Binder substitutions at the interface with a mycobacterial EthR domain protein

The target was the HTH-type transcriptional regulator EthR C-terminal domain-containing protein from Mycobacteriaceae.

Target sequence: MARSAFYTCFPNKSGLLIALTAEATDELFAASERWITAGSGIDGSELERTIMGSFAVLRAQPAVLRAYAEVAAYDPDIAGFWAKRMDRTAEILADVIARARETGAVRPTIDPVLAADFIVWGGERLMSRHVATSPIERDADCARKLARAITAMLYVDSRPS

Starting minibinder: MSERERELRRLRREKRESWRRYQASDPGDGPRHRRLRYEFYNDAAELLLFLILNDIDDEFDFP

A model of the two together, with the target as the first chain:
């Protein structure tokens, strides 16, 4: 957790790569948790801020993300690390969606687990592609559009037409 | 000196230099401190990837 713990001896390069990736992306997952626990995001402003912060983290660490992606392609322990963090985030979101469905904010036909997986894993892929292919000047527009798309998918619009 | 050995030397030097800059930075200057931390993480990742892809065991010094 603390920076001093980062000097902990690692038994192999895979464990060290996992530790480095965790250190580099902790802010990404913390920002996602903030949005998910806000619980009020009909207008999506907190989600939009979360996405903007995620772009900044991803843009600051291209070598970390590249190293992780290259090794994860053939090392299941490396691949499993990221998937575990993503699945945990999706589990938390699924619980929030399920509660919102009970109140009528989300359509009763929405599967909370599938929707959460789509948002979390789909969002990660879309943001990664955006950062890889677009200049920083397009971040604000992308974050706004993505937040609106996610919000529209999750919540019944009070003014649908 | 082989191309591989030359590249390893460069990657180690860059990682040590970014670590030194990060370590010396003022945590109170949040934006600069954070930028230097990410620069170190990137250099560490490049070195680590090189060690992994080339099956080098004894050469990583993290910090």
């Amino acid at each position: 957790m603390a920076r001093s713990a980062f000097y902990t001896c690692f038994p192999n390069k895979s464990g060290l790569l996992i530790a480095l990736t965790a250190e580099a992306t902790d802010e990404l997952f913390a920002a996602s948790e903030r949005w998910i626990t806000a619980g009020s995001g009909i207008d999506g402003s907190e989600l939009e801020r979360t996405i903007m912060g995620s772009f900044a983290v991803l843009r600051a660490q291209p070598a970390v993300l590249r190293a992780y992606a290259e090794v994860a392609a053939y090392d299941p322990d490396i691949a499993g690390f990221w998937a575990k963090r993503m699945d945990r985030t999706a589990e938390i979101l699924a619980d929030v969606i399920a509660r919102a469905r009970e109140t009528g904010a989300v359509r009763p036909t929405i599967d909370p687990v599938l929707a959460a997986d789509f948002i979390v894993w789909g969002g990660e892929r879309l943001m990664s592609r955006h950062v890889a292919t677009s200049p920083i000047e397009r971040d604000a527009d992308c974050a706004r559009k993505l937040a609106r798309a996610i919000t529209a998918m999750l919540y019944v619009d009070s003014r649908p037409s | 000196m082989s191309e591989r050995e030359r590249e390893l030397r460069r990657l180690r030097r860059e990682k040590r230099e970014s670590w030194r800059r990060y370590q010396a930075s003022d945590p109170g200057d949040g934006p600069r401190h954070r930028r230097l931390r990410y620069e170190f993480y990137n250099d560490a990742a490049e070195l680590l990837l090189f060690l992994i892809l080339n099956d080098i065991d004894d050469e990583f010094d993290f910090p």

All structures and binding outcomes here were computed, not measured.

The first mutant was p.Leu53Lys, in the binder's second helix, where leucine only grazed the target's Glu70 and Tyr74. It was predicted to bind better and became the baseline. The lysine formed a salt bridge with Glu70, so a positive charge probably made better use of this acidic neighbor.

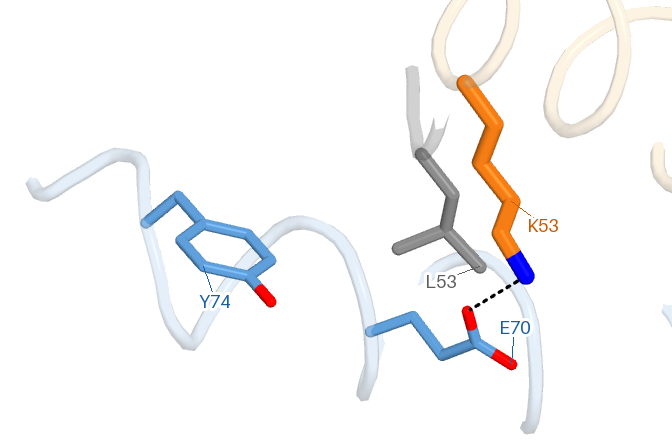
p.Leu53Lys beside target Glu70 and Tyr74, with the old side chain gray, the new one orange and target residues blue. Only one of the repeated predictions is pictured each time, with dashes for its possible hydrogen bonds; some don't hold up in repeat predictions, and the text doesn't count them.

Next came p.Ile52Arg + p.Lys53Glu. Ile52 had packed against target Lys13 and Val71, while Lys53 paired with target Glu70. The predicted verdict was strongly destabilizing for binding. No reliable pose emerged. Either substitution could have been responsible, since each plausibly put like charges together: arginine near Lys13, glutamate near Glu70.

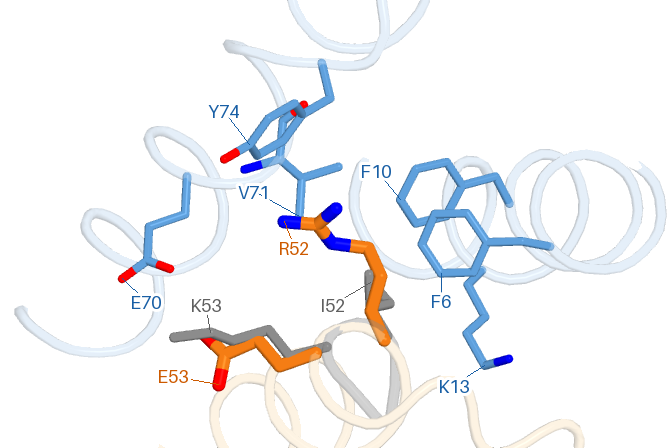
p.Ile52Arg + p.Lys53Glu laid onto the earlier pose, near target Lys13, Glu70 and Val71.

The substitution p.Glu14Arg changed a residue in the first helix with no consistent target contact. As modeled, it appeared to leave binding about the same, and it was not kept. Arginine found no partner either, which likely explained why reversing the charge mattered so little.

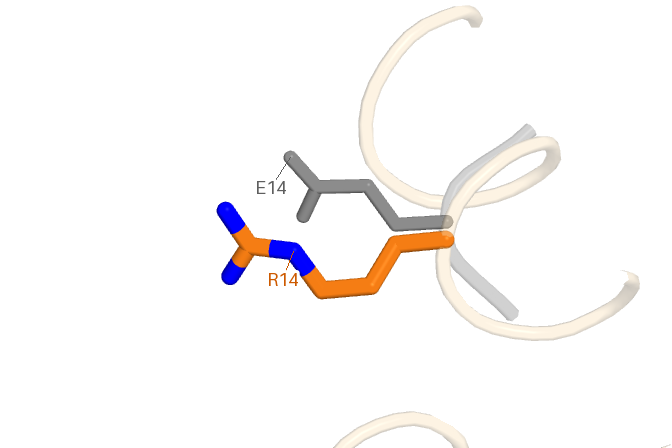
p.Glu14Arg, with no target residue close enough to draw.

In p.Leu48Tyr + p.Phe62Ile, the original second-helix leucine had nestled against target Lys13, Leu16 and Leu17, and the phenylalanine in the binder's tail against Leu16. Predicted engagement with the target faded sharply. The complex could not be modeled with confidence. Tyrosine may have been too bulky and polar for the leucine's site, though the loss of the Phe62 ring could also have contributed.

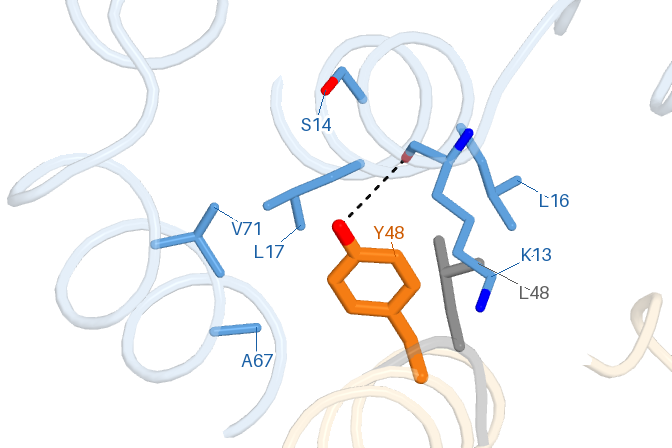
p.Leu48Tyr among target residues including Lys13, Leu16 and Leu17.

The mutant p.Pro63Ile replaced the binder's C-terminal proline, which had no lasting contact with the target. Once it was introduced, the binder was predicted to be neither tighter nor weaker, so the baseline stood. Isoleucine merely brushed target Ser4, presumably burying too little surface to matter.

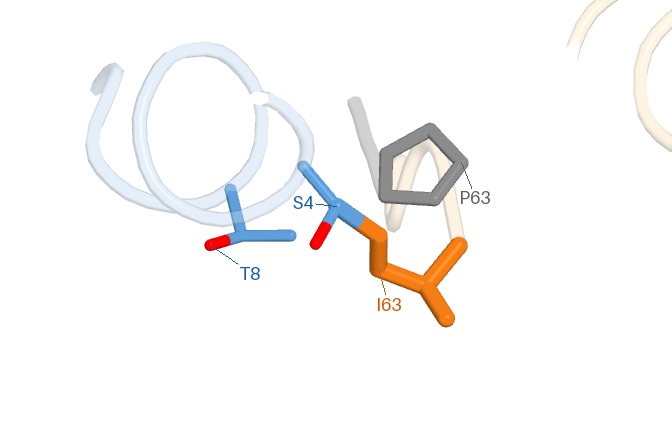
p.Pro63Ile near target Ser4 and Thr8, with the old binder laid onto the new pose.

The pair p.Tyr38Ala + p.Tyr41Ile removed two aromatic rings from the second helix. Tyr38 had packed against target Ala60 and Gln61 and hydrogen-bonded to Glu27. Tyr41 had lain against target Leu20, Glu23 and Ala24, hydrogen-bonding to Glu23. Built into the baseline, the pair loosened predicted binding and was dropped. Ala38 kept only Gln61, Ile41 kept only Glu23, and binder Asn42 lost its hydrogen bond to the backbone of target Ala60. Binder Arg37 gained a salt bridge with Glu23 and binder Ala44 reached Leu20, but these apparently did not make up for the losses.

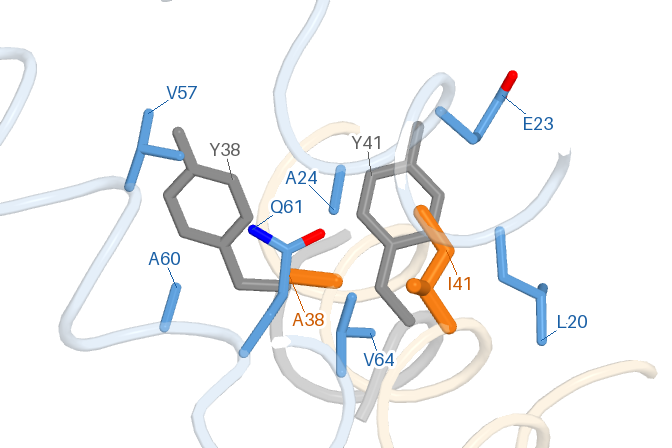
p.Tyr38Ala + p.Tyr41Ile beside target Leu20, Glu23, Ala60 and Gln61.

Two tail residues changed in p.Asp57Leu + p.Phe62Tyr. In the baseline, Asp57 barely reached target Lys13, and Phe62 rested on target Leu16. This mutant probably bound worse, according to the prediction. Leu57 remained at the fringe of Lys13, while Tyr62 left Leu16 and only skimmed target Tyr7. Lost hydrophobic packing was a plausible cause, but removing a negative charge near the lysine could have mattered too.

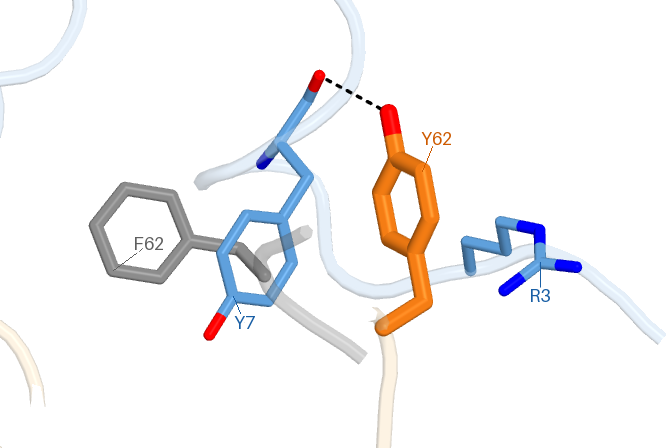
p.Phe62Tyr near target Arg3 and Tyr7, with the old binder laid onto the new pose.

With p.Leu49Met, the residue replaced was a second-helix leucine packed against target Ala67 and Glu70. The substitution was computed to be severely destabilizing for binding. Methionine kept both contacts and added target Val71, which binder Ile52 no longer touched. The longer, more flexible chain may have displaced its neighbor, although the contacts hardly explained so large a drop.

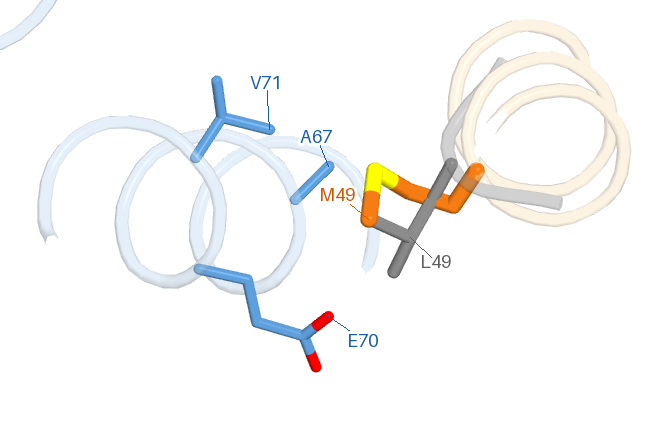
p.Leu49Met against target Ala67, Glu70 and Val71.

The mutant p.Tyr38Leu altered only the tyrosine that packed against target Ala60 and Gln61 and hydrogen-bonded to Glu27. In the model, it appeared to impair binding greatly. There was no dependable pose to inspect. Hydrophobicity alone seemed insufficient here, perhaps because the site suited a flat ring. Why leucine fared worse than the earlier pair containing alanine was unclear.

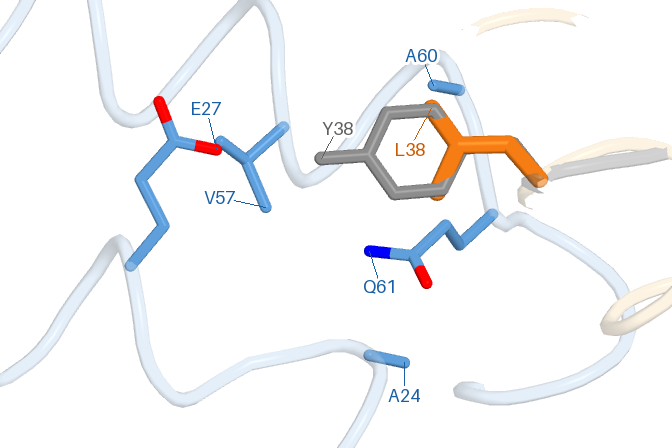
p.Tyr38Leu laid onto the earlier pose, near target Glu27, Ala60 and Gln61.

Then came p.Leu48Ser + p.Asp55Lys, exchanging the leucine seated on target Lys13, Leu16 and Leu17 and a tail aspartate with no regular partner. Engagement was predicted to fall steeply. The binder had no convincing placement. A small polar serine would probably have left the target's leucines poorly covered, though the charge reversal was not tested separately.

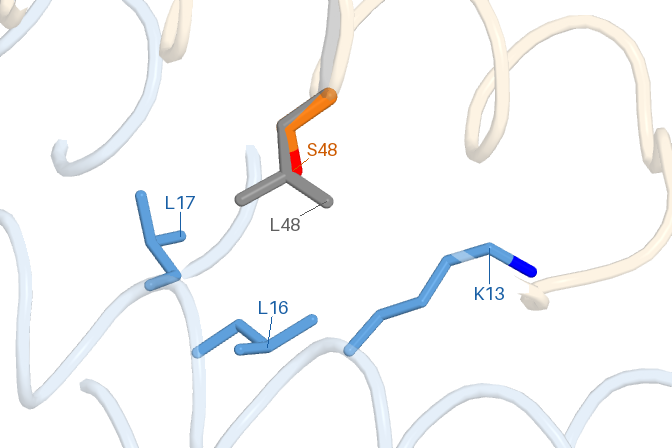
p.Leu48Ser laid onto the earlier pose, beside target Lys13, Leu16 and Leu17.

The combination p.Leu48Phe + p.Ile56Ser changed the same leucine, along with a tail isoleucine whose backbone hydrogen-bonded to target Lys13. With these in place, the binder was expected to be far weaker. Again, no trustworthy pose resulted. Phenylalanine preserved hydrophobicity but may have been the wrong shape, and serine could have unsettled the loop presenting that backbone bond.

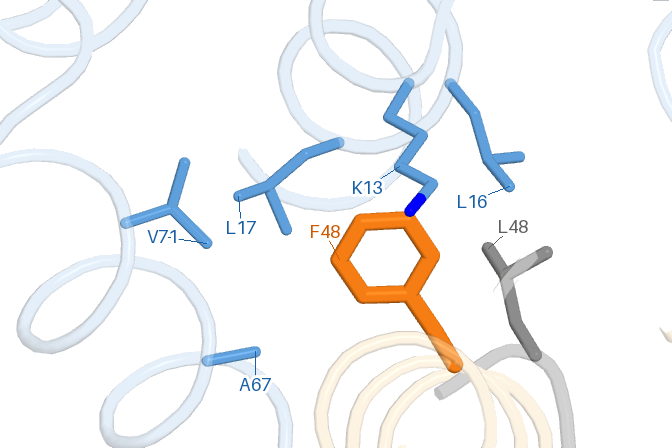
p.Leu48Phe among target residues including Lys13, Leu16 and Leu17.

The substitution p.Asp57Glu lengthened the acidic tail residue that lightly touched target Lys13. Placed in the baseline, it preserved predicted binding and was not carried forward. Glutamate made the same marginal contact, suggesting that extra reach offered little here.

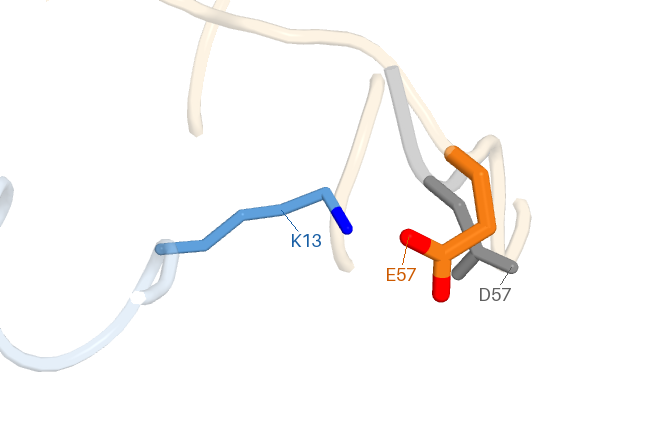
p.Asp57Glu near target Lys13, with the old binder laid onto the new pose.

In p.Gln23Arg + p.Tyr41Ser, the first-helix glutamine had no stable target contact, whereas the tyrosine covered target Leu20, Glu23 and Ala24 and hydrogen-bonded to Glu23. The mutant was predicted to bind better and became the baseline. Binder Arg23 stayed off the interface, Ser41 hydrogen-bonded to target Gln61, and binder Arg37 formed a salt bridge with target Glu23. Binder Tyr38 lost its hydrogen bond to target Glu27, so that bond looked dispensable. Removing the ring at 41 may have opened Glu23 to Arg37, but that bridge had also appeared in the less favorable Ile41 pair. Serine's new bond or an indirect effect of Arg23 may therefore have helped as well.

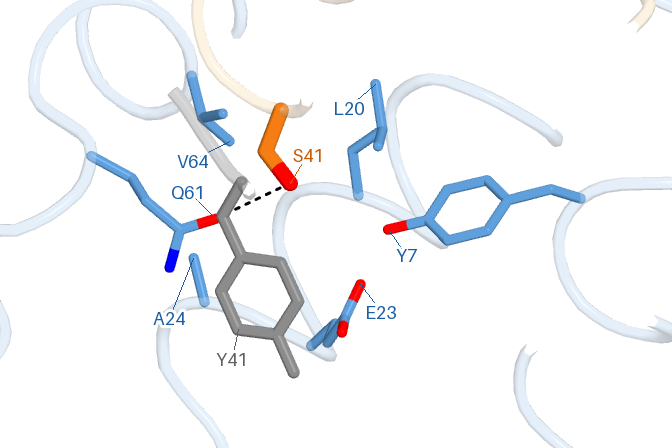
p.Tyr41Ser near target Leu20, Glu23, Ala24 and Gln61.

The mutant p.Leu51Arg replaced a second-helix leucine that leaned on target Lys13. The computed effect on binding was strongly destabilizing. Arginine made no persistent contact, and binder Phe60 came away from target Leu16, although binder Ala44 picked up Leu20. Leucine had likely packed along the lysine's hydrocarbon stem, whereas arginine brought a competing positive charge.

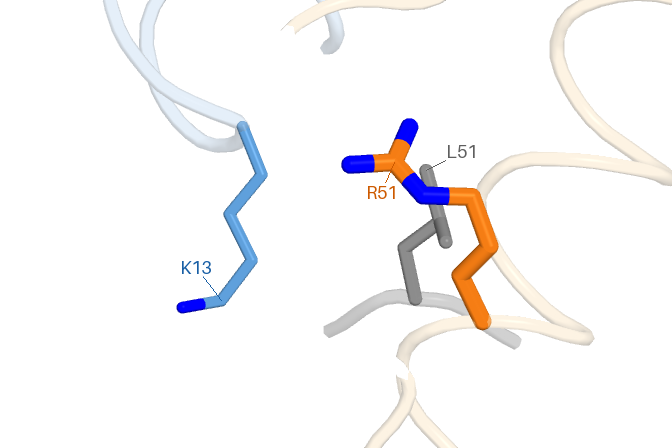
p.Leu51Arg beside target Lys13.

The pair p.Ala44Val + p.Pro63Ile changed a second-helix residue and the C-terminus, neither in steady contact with the target in this baseline. As modeled, it appeared to enhance binding, and it became the baseline. Val44 packed against target Leu20, Ile63 settled on target Phe6, and binder Asn42 gained a hydrogen bond to the backbone of target Val64. Both new side chains probably covered exposed hydrophobic surface. Ile63 alone had been neutral on an earlier baseline, which hinted at a role for valine without isolating it.

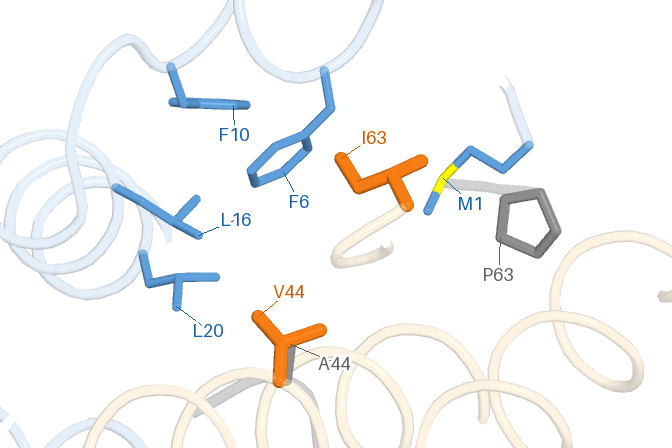
p.Ala44Val + p.Pro63Ile near target Phe6, Leu16 and Leu20.

In p.Ala45His + p.Leu48Ala, the second-helix alanine had sat against target Ala63 and Val64, and the leucine against Lys13, Leu16 and Leu17. Predicted engagement dropped drastically. No credible pose was found. Histidine may have crowded a close helix contact, while alanine at 48 may have left a cavity.

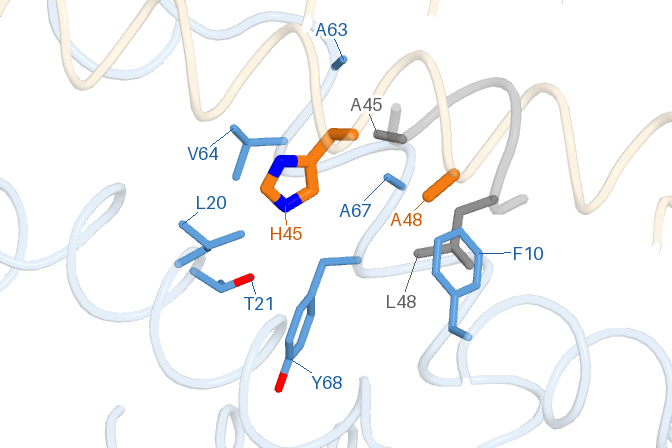
p.Ala45His + p.Leu48Ala near target Leu20, Ala63, Val64 and Ala67.

The best design overall carried p.Gln23Arg + p.Tyr41Ser + p.Ala44Val + p.Leu53Lys + p.Pro63Ile. It was predicted to bind far better than the starting design, with a confidently modeled interface.

Final minibinder: MSERERELRRLRREKRESWRRYRASDPGDGPRHRRLRYEFSNDVAELLLFLIKNDIDDEFDFI

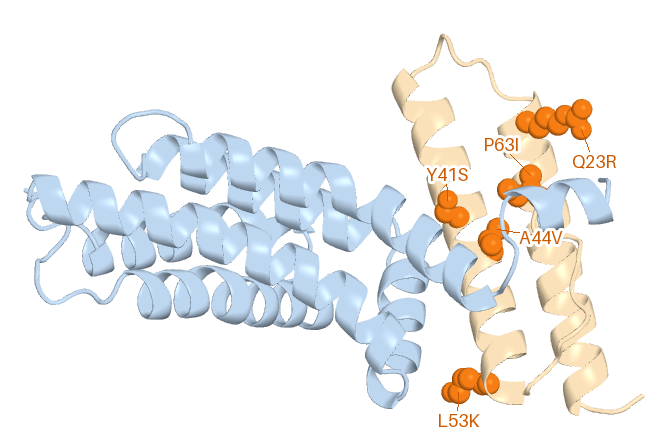
The final complex, with the target pale blue, the binder pale orange and side chains that differ from the start shown as orange spheres.

Taken together, the predictions favored a binder helix with closely fitted hydrophobic side chains: Val44 on target Leu20, a small Ala45 on Ala63 and Val64, Leu48 on Lys13, Leu16 and Leu17, Leu49 on Ala67 and Glu70, Leu51 on Lys13, and Ile52 on Lys13 and Val71. In the binder's tail, Phe60, Phe62 and Ile63 covered the target's Tyr7, Leu16 and Phe6. The favored design also kept Tyr38 against target Ala60 and Gln61, used a small polar Ser41 to reach Gln61, and had Asn42 bonding to the target backbone. Binder Arg37, Glu46 and Lys53 complemented target Glu23, Arg66 and Glu70, respectively.

The predictions disfavored arginine beside target Lys13, methionine at binder position 49 and leucine at 38. Every mutant that replaced binder Leu48 or Phe62, or put an acid at 53 facing target Glu70, also fared worse, though each carried a second substitution.